Interviewer: What surface of the target does this binder cover?

Designer: A largely helical patch on an ATP-grasp domain-containing protein from Mesorhizobium, where exposed hydrophobic side chains lie among several arginines. The structures and binding effects here are all model predictions, so experiments might show something different.

Interviewer: The target sequence is: MRAGLDVADLDVYVESLGNFRSGEEYSIQSLLPRLEQAGMTVRVLDRPAREHLAPAALLHVDLTDVPRLYHDIARRYARTINGHALSIHRQLYSSLRIRAGDGHSGPVIVKTVLNSRGRPELRWRQYRNGWTRAMHFVRKTADPGYKERLCPRYRVYDTLAQVPPEAWGDERLMVEKFAFDSLDLPIVKHRYMFLLGAEVNMRQTYNDVLCKGSEIISNEVGGAVPPEVRAVRERLRLDFGAIDYFIVDGKGIVVDANKTVGSNPEWLKKNRFRQEFNDRMVEALIEFVRG

The starting design, a 78-residue minibinder, is: MATARERAYDRIEELMDEVNAILLWAGAYDEDNFPIDLEDEEDRRRAKRLFEEILELIKNNLGYRLFEKYKERYERAF

Here is the predicted structure of the unmutated complex.
Amino acid sequence: MRAGLDVADLDVYVESLGNFRSGEEYSIQSLLPRLEQAGMTVRVLDRPAREHLAPAALLHVDLTDVPRLYHDIARRYARTINGHALSIHRQLYSSLRIRAGDGHSGPVIVKTVLNSRGRPELRWRQYRNGWTRAMHFVRKTADPGYKERLCPRYRVYDTLAQVPPEAWGDERLMVEKFAFDSLDLPIVKHRYMFLLGAEVNMRQTYNDVLCKGSEIISNEVGGAVPPEVRAVRERLRLDFGAIDYFIVDGKGIVVDANKTVGSNPEWLKKNRFRQEFNDRMVEALIEFVRG
Amino acid sequence: MATARERAYDRIEELMDEVNAILLWAGAYDEDNFPIDLEDEEDRRRAKRLFEEILELIKNNLGYRLFEKYKERYERAF
């Protein structure tokens, strides 16, 4: 009798094996080999396991609203990481939303409700299955503006009156107060990253109002994580992720959330505290898997 | 406001999500992830109704050539 069972210590669920293997670079991809070096077997799946389930699962679904398929998958497991993190849609955490008639006099920013401008959702159409890929090809060919329309760029305006009228009716967009009363630089943004009990809080200075990574001036260990930020982590039920926030009048104002954290090899090389955090994440994962 | 064509695309995508979930749970797809015959009668009935709605939307809004391509896949699967 042949032993044909694929028994793992951890099942990791992704939205697409194609993207995970050859597309985006994710922080978790540097962690999984270290679990294997510690003697654990990890199985990465983009569909329901057909055989014996691992004792635990990690959901690494790079989609803002996690499809019901993955909710149902997570319920099959007694222990999960992000098994209850069903959405990071901006409406779930933003306290900065405004309407056209509001009396706000400072700058505004128009953002997508989907994380990363919805690029993961657009990319997923290519990898998901033959039917969806065929429809994606047809739409892309028939409509030159298809990709830009589905993945709008963030726009900053000096005043509320400058926001284009069509932005107010677009379900893909959210108009927010800019967190500060001016667009002056530099801007300090904080990033709280975590996996279970492993945490790092960073203070990042940017020479850019959109806080693009190419415009970072400094990245250092920050102070304590504000209670408002921890409350958002709890509300989103995030076991593994990152939350970006500003400090405004002594309070943490969350501006982004992520549950499929990207990799930055340059920062890993340069920053001892990031290396130490990475080590703590591996330790937390090993402890979690062993139970 | 969304055009009839845009509404059709959005509805088709929603229906495809439901069909794909049924197929993935059942393992009813080929090595290129196209649908193949479902064995479970209730899954088959539900997926068939969803796909027939997809075909009708394509036929009415997206053109006959695309309709024929998807109909061929439907007939292979059902």

That is our baseline. In the binder's first helix, Asn20 rests against target Asn129 and hydrogen-bonds to it. Does Asn20 to Arg compromise binding?

Designer: Yes, it is predicted to compromise it severely, and the variant has no reliable pose. A long, positive side chain probably cannot reproduce that short polar contact, especially on an arginine-rich surface.

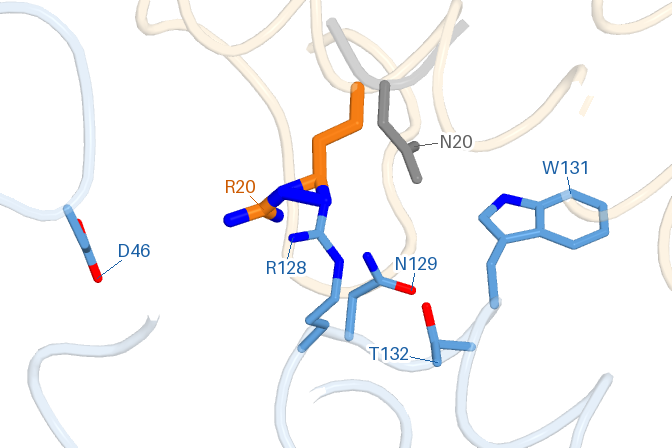
Binder Asn20 to Arg near target Arg128, Asn129 and Trp131, with the old side chain gray, the new one orange and target residues blue. Only one of the repeated predictions is pictured each time, with dashes for its possible hydrogen bonds; the text counts only contacts that most of the models share.

Interviewer: Asp17, on the same helix, forms a salt bridge with target Arg128. True or false: Asp17 to Ser would boost affinity.

Designer: False; predicted affinity goes down. The new contacts are uncertain, but serine is short and neutral, so it presumably offers the arginine too little.

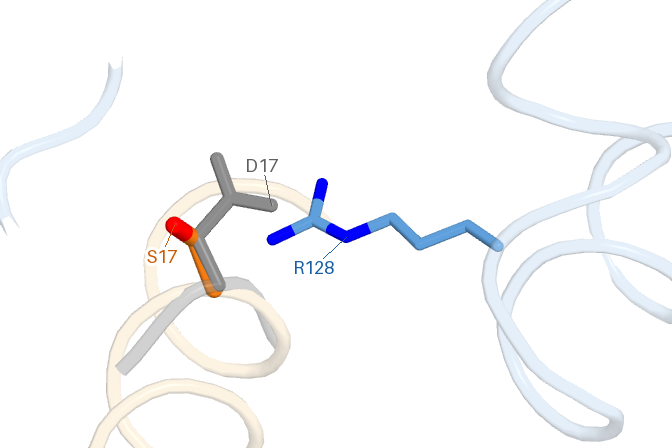
Binder Asp17 to Ser, overlaid on the baseline pose, with target Arg128.

Interviewer: Met16, also in the first helix, lies against target Trp131 and Met135. Explain whether Met16 to Trp gains or loses affinity.

Designer: It loses a great deal of predicted affinity, and the binder cannot be placed with confidence. The rigid double ring may be too bulky for the space methionine fills.

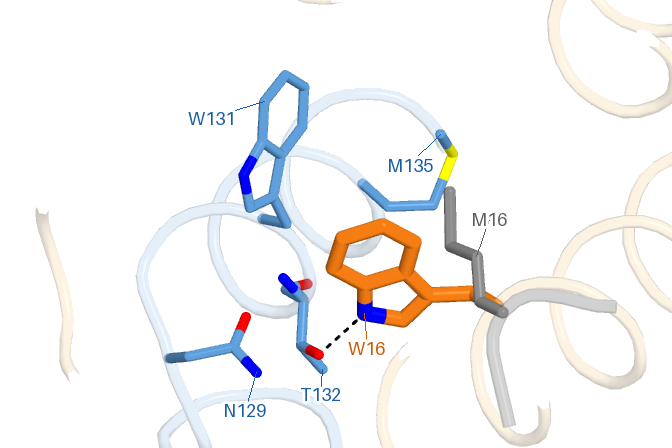
Binder Met16 to Trp, with target Trp131, Thr132 and Met135.

Interviewer: Earlier in that helix, Tyr9 leans on target Met135 and Arg139. What's Tyr9 to Trp likely to do to binding?

Designer: Likely diminish it, according to the prediction. No dependable pose emerges, so I can only infer that the larger ring fits less well against those two side chains.

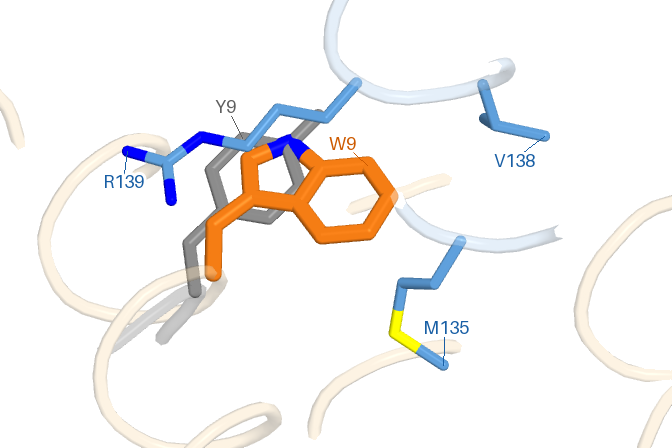
Binder Tyr9 to Trp, with target Met135, Val138 and Arg139.

Interviewer: Back to binder Asp17 and its salt bridge to target Arg128. How is the thermodynamic favourability of binding affected by Asp17 to Glu?

Designer: It goes up in the prediction, and this variant becomes the baseline. Glu17 lies against Arg128, though without a salt bridge in this pose. Binder Tyr29 leaves target Arg47, losing a hydrogen bond, and meets target Asn129, while binder Arg73 reaches target Trp131. Keeping the negative charge while adding reach may let the interface settle better.

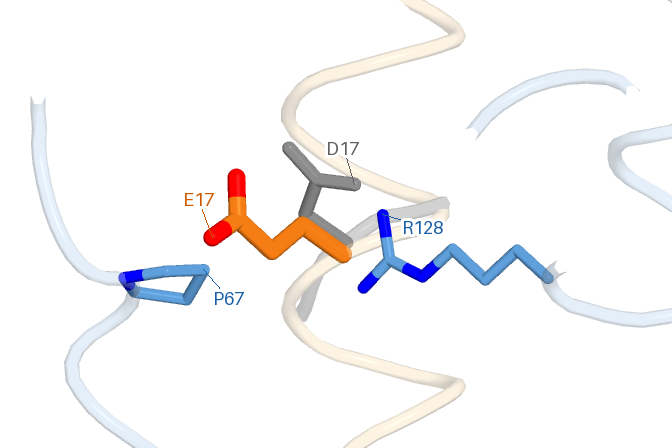
Binder Asp17 to Glu, with target Pro67 and Arg128.

Interviewer: Ala2, in the loop at the binder's start, has no steady contact with the target. Does Ala2 to Lys compromise binding relative to the new baseline?

Designer: Yes, modelled binding suffers badly. Lys2 does form a salt bridge with target Glu171, outside the main patch, but that contact doesn't explain the loss.

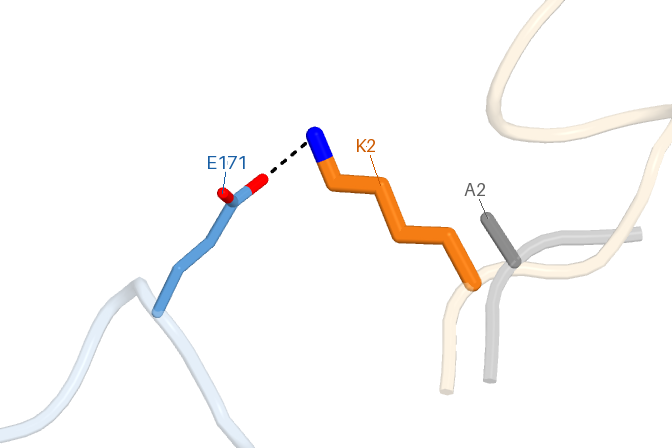
Binder Ala2 to Lys, with target Glu171.

Interviewer: Glu18, in the binder's first helix, also lacks a lasting target contact. True or false: Glu18 to Arg would boost affinity.

Designer: False; computed affinity falls sharply, leaving no trustworthy pose. No direct contact accounts for it. Reversing the charge might make the binder less suited to a positive surface, or disturb its own helix.

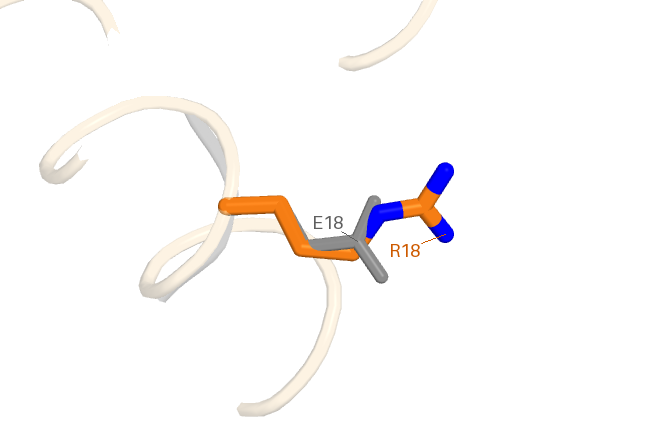
Binder Glu18 to Arg, overlaid on the baseline pose, with no target residue near enough to draw.

Interviewer: In the same helix, Ile12 grazes target Met135, while Glu13 lies along target Arg125 and forms salt bridges with it and Arg139. Explain whether Ile12 to Leu together with Glu13 to Asn gains or loses affinity.

Designer: The pair is predicted to lose heavily, and the binding arrangement is unresolved. Removing a charge that serves two arginines is a plausible cause, but neither edit appears alone, so the leucine could also contribute.

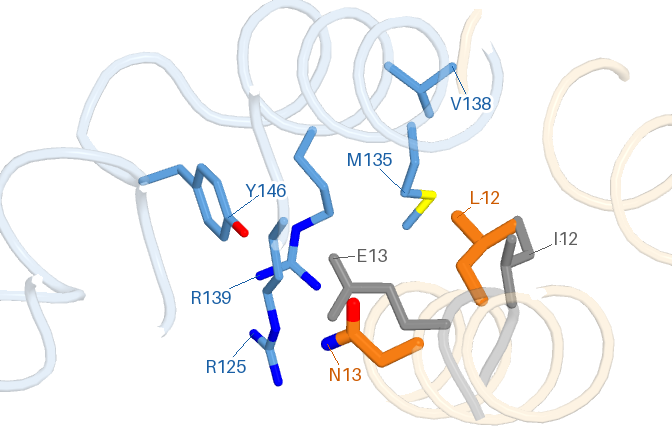
Binder Ile12 to Leu and Glu13 to Asn, with target Arg125, Met135 and Arg139.

Interviewer: Take binder Tyr9 again, the neighbour of target Met135 and Arg139. What's Tyr9 to Trp likely to do with Glu17 in place?

Designer: Likely diminish binding, by a large predicted margin this time. Again there is no reliable pose. A loss in both backgrounds suggests that tryptophan's shape is a poor match here.

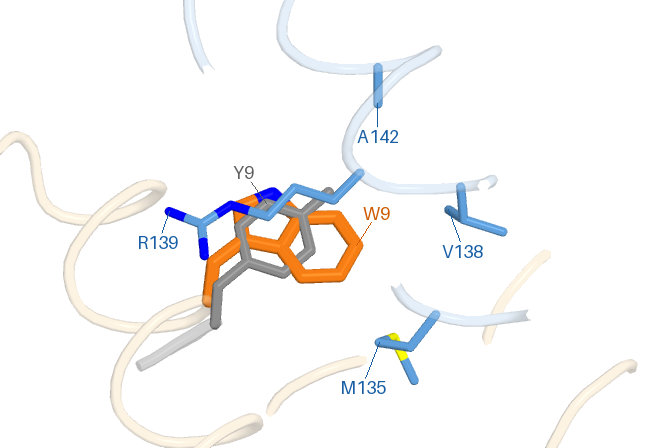
Binder Tyr9 to Trp, with target Met135, Arg139 and Ala142.

Interviewer: In the binder's third helix, Tyr70 touches target Trp131 and Met135 and hydrogen-bonds to their backbone. How does Tyr70 to Leu affect the favourability of binding?

Designer: It is computed to go down. Leu70 meets target Gly130 and Trp131, and binder Tyr74 also reaches Trp131. However, binder Glu17 and Pro35 lose their packing against target Arg128 and Trp131 respectively, and binder Asn33 loses a backbone hydrogen bond to Gly130. Leucine keeps some hydrophobic contact but lacks the hydroxyl that probably helps position this helix.

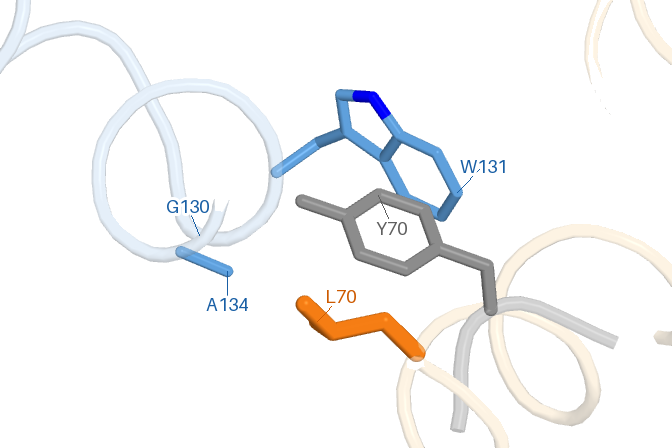
Binder Tyr70 to Leu, with the baseline overlaid on the new pose, beside target Gly130, Trp131 and Ala134.

Interviewer: Phe34, in the loop after the binder's first helix, covers target Gly130 and Trp131. Does Phe34 to Gly compromise binding?

Designer: Yes, the expected loss is large, with no convincing pose. Glycine removes the aromatic surface and probably loosens the loop too.

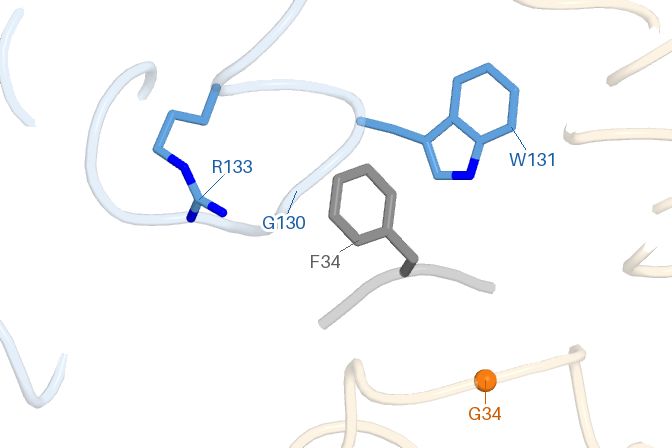
Binder Phe34 to Gly, overlaid on the baseline pose, with target Gly130, Trp131 and Arg133.

Interviewer: Binder Met16 still sits against target Trp131 and Met135. True or false: Met16 to Phe would boost affinity.

Designer: False; modelled affinity goes down. Phe16 keeps Trp131 but touches target Thr132 instead of Met135. Binder Tyr29 regains contact with target Arg47, while binder Asn33 loses its backbone bond to target Gly130. As with tryptophan, an aromatic ring may crowd this spot.

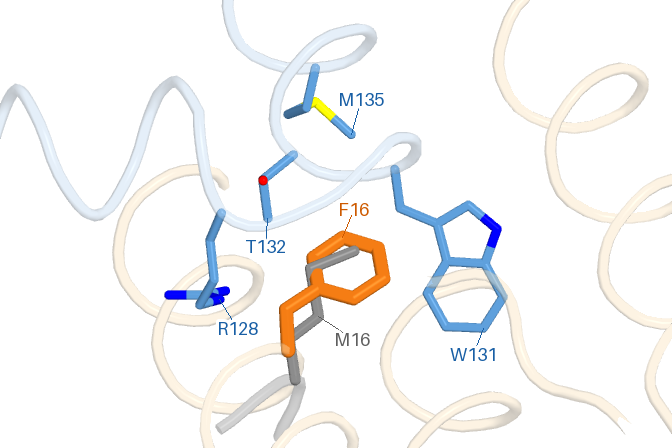
Binder Met16 to Phe, with target Trp131, Thr132 and Met135.

Interviewer: The binder's loop residue Asp32 brushes target Gly130 and Arg133, and its third-helix Lys69 has no steady target contact. Explain whether Asp32 to Glu together with Lys69 to Phe gains or loses affinity.

Designer: The variant gains predicted affinity, and both edits join the baseline. Glu32 only skims Arg133, while Phe69 settles on target Ala134. Binder Glu31 gains a salt bridge to target Arg47, though it also nears the like-charged target Asp46. Binder Glu17 shifts its packing from target Arg128 to Trp124, and binder Asn33 loses hydrogen bonds to target Arg47 and Gly130. The added hydrophobic contact or the rearranged loop could help, but the two edits' effects can't be separated.

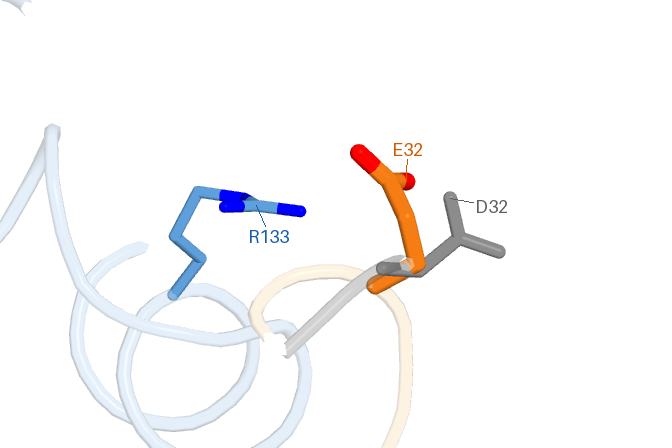
Binder Asp32 to Glu, with target Arg133.

Interviewer: In this baseline, binder Met16 rests on target Met135. What's Met16 to Leu likely to do to binding?

Designer: Likely enhance it, the prediction says, so the edit is kept. Leu16 sits against target Trp131. In the binder's loop, Asn33 recovers its backbone bond to target Gly130 as Glu31 loses its own, and Pro35 gains contact with target Asn129 and a backbone hydrogen bond to Trp131. Leucine seems to supply hydrophobic surface without aromatic bulk, perhaps letting the loop sit closer.

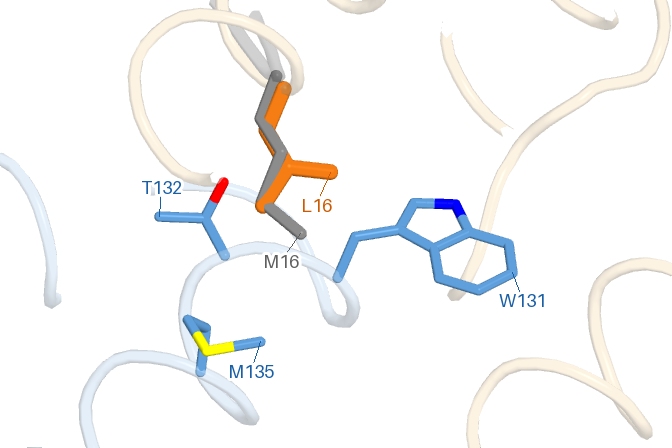
Binder Met16 to Leu, with target Trp131, Thr132 and Met135.

Interviewer: Which design comes out best overall?

Designer: The one combining Asp17 to Glu, Asp32 to Glu, Lys69 to Phe and Met16 to Leu. It is predicted to bind far better than the starting design, with a confidently modelled interface.

Its sequence is: MATARERAYDRIEELLEEVNAILLWAGAYDEENFPIDLEDEEDRRRAKRLFEEILELIKNNLGYRLFEFYKERYERAF

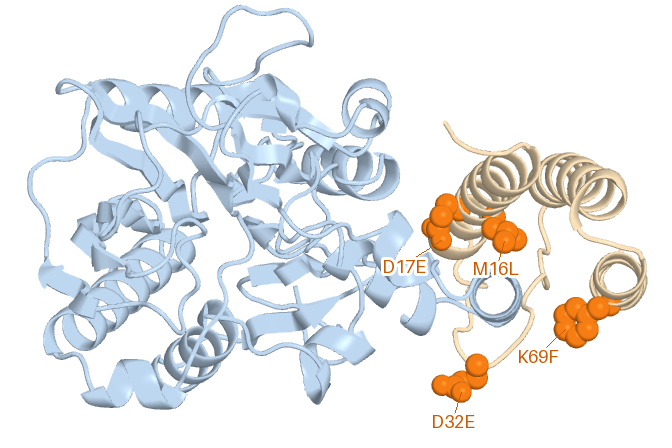
The final complex, with the target pale blue, the binder pale orange and side chains that differ from the start as orange spheres.

Interviewer: So what does this target want from a binder?

Designer: The predictions favor a close hydrophobic fit around target Trp131 and Met135. On the binder, that means leucine at position 16, aromatic Phe34 and Tyr9, and Tyr70 with its hydroxyl reaching the target backbone. Phe69 extends the patch to target Ala134, though it is favored only as a pair with Glu32. Binder Trp25 covers a second patch around target Pro48, Leu69 and Ile73, but no variant tests it.

Around that core, they favor acidic side chains facing arginines: binder Glu13 with target Arg125 and Arg139, and binder Glu17 with target Arg128, all salt bridges in the final model. Small, polar Asn20 on the binder suits target Asn129.

In the binder, they disfavor aromatic rings at position 16, tryptophan at 9, serine at 17, glycine at 34, leucine at 70, and new positive charges at 2, 18 or 20, even where the original residue makes no steady contact with the target.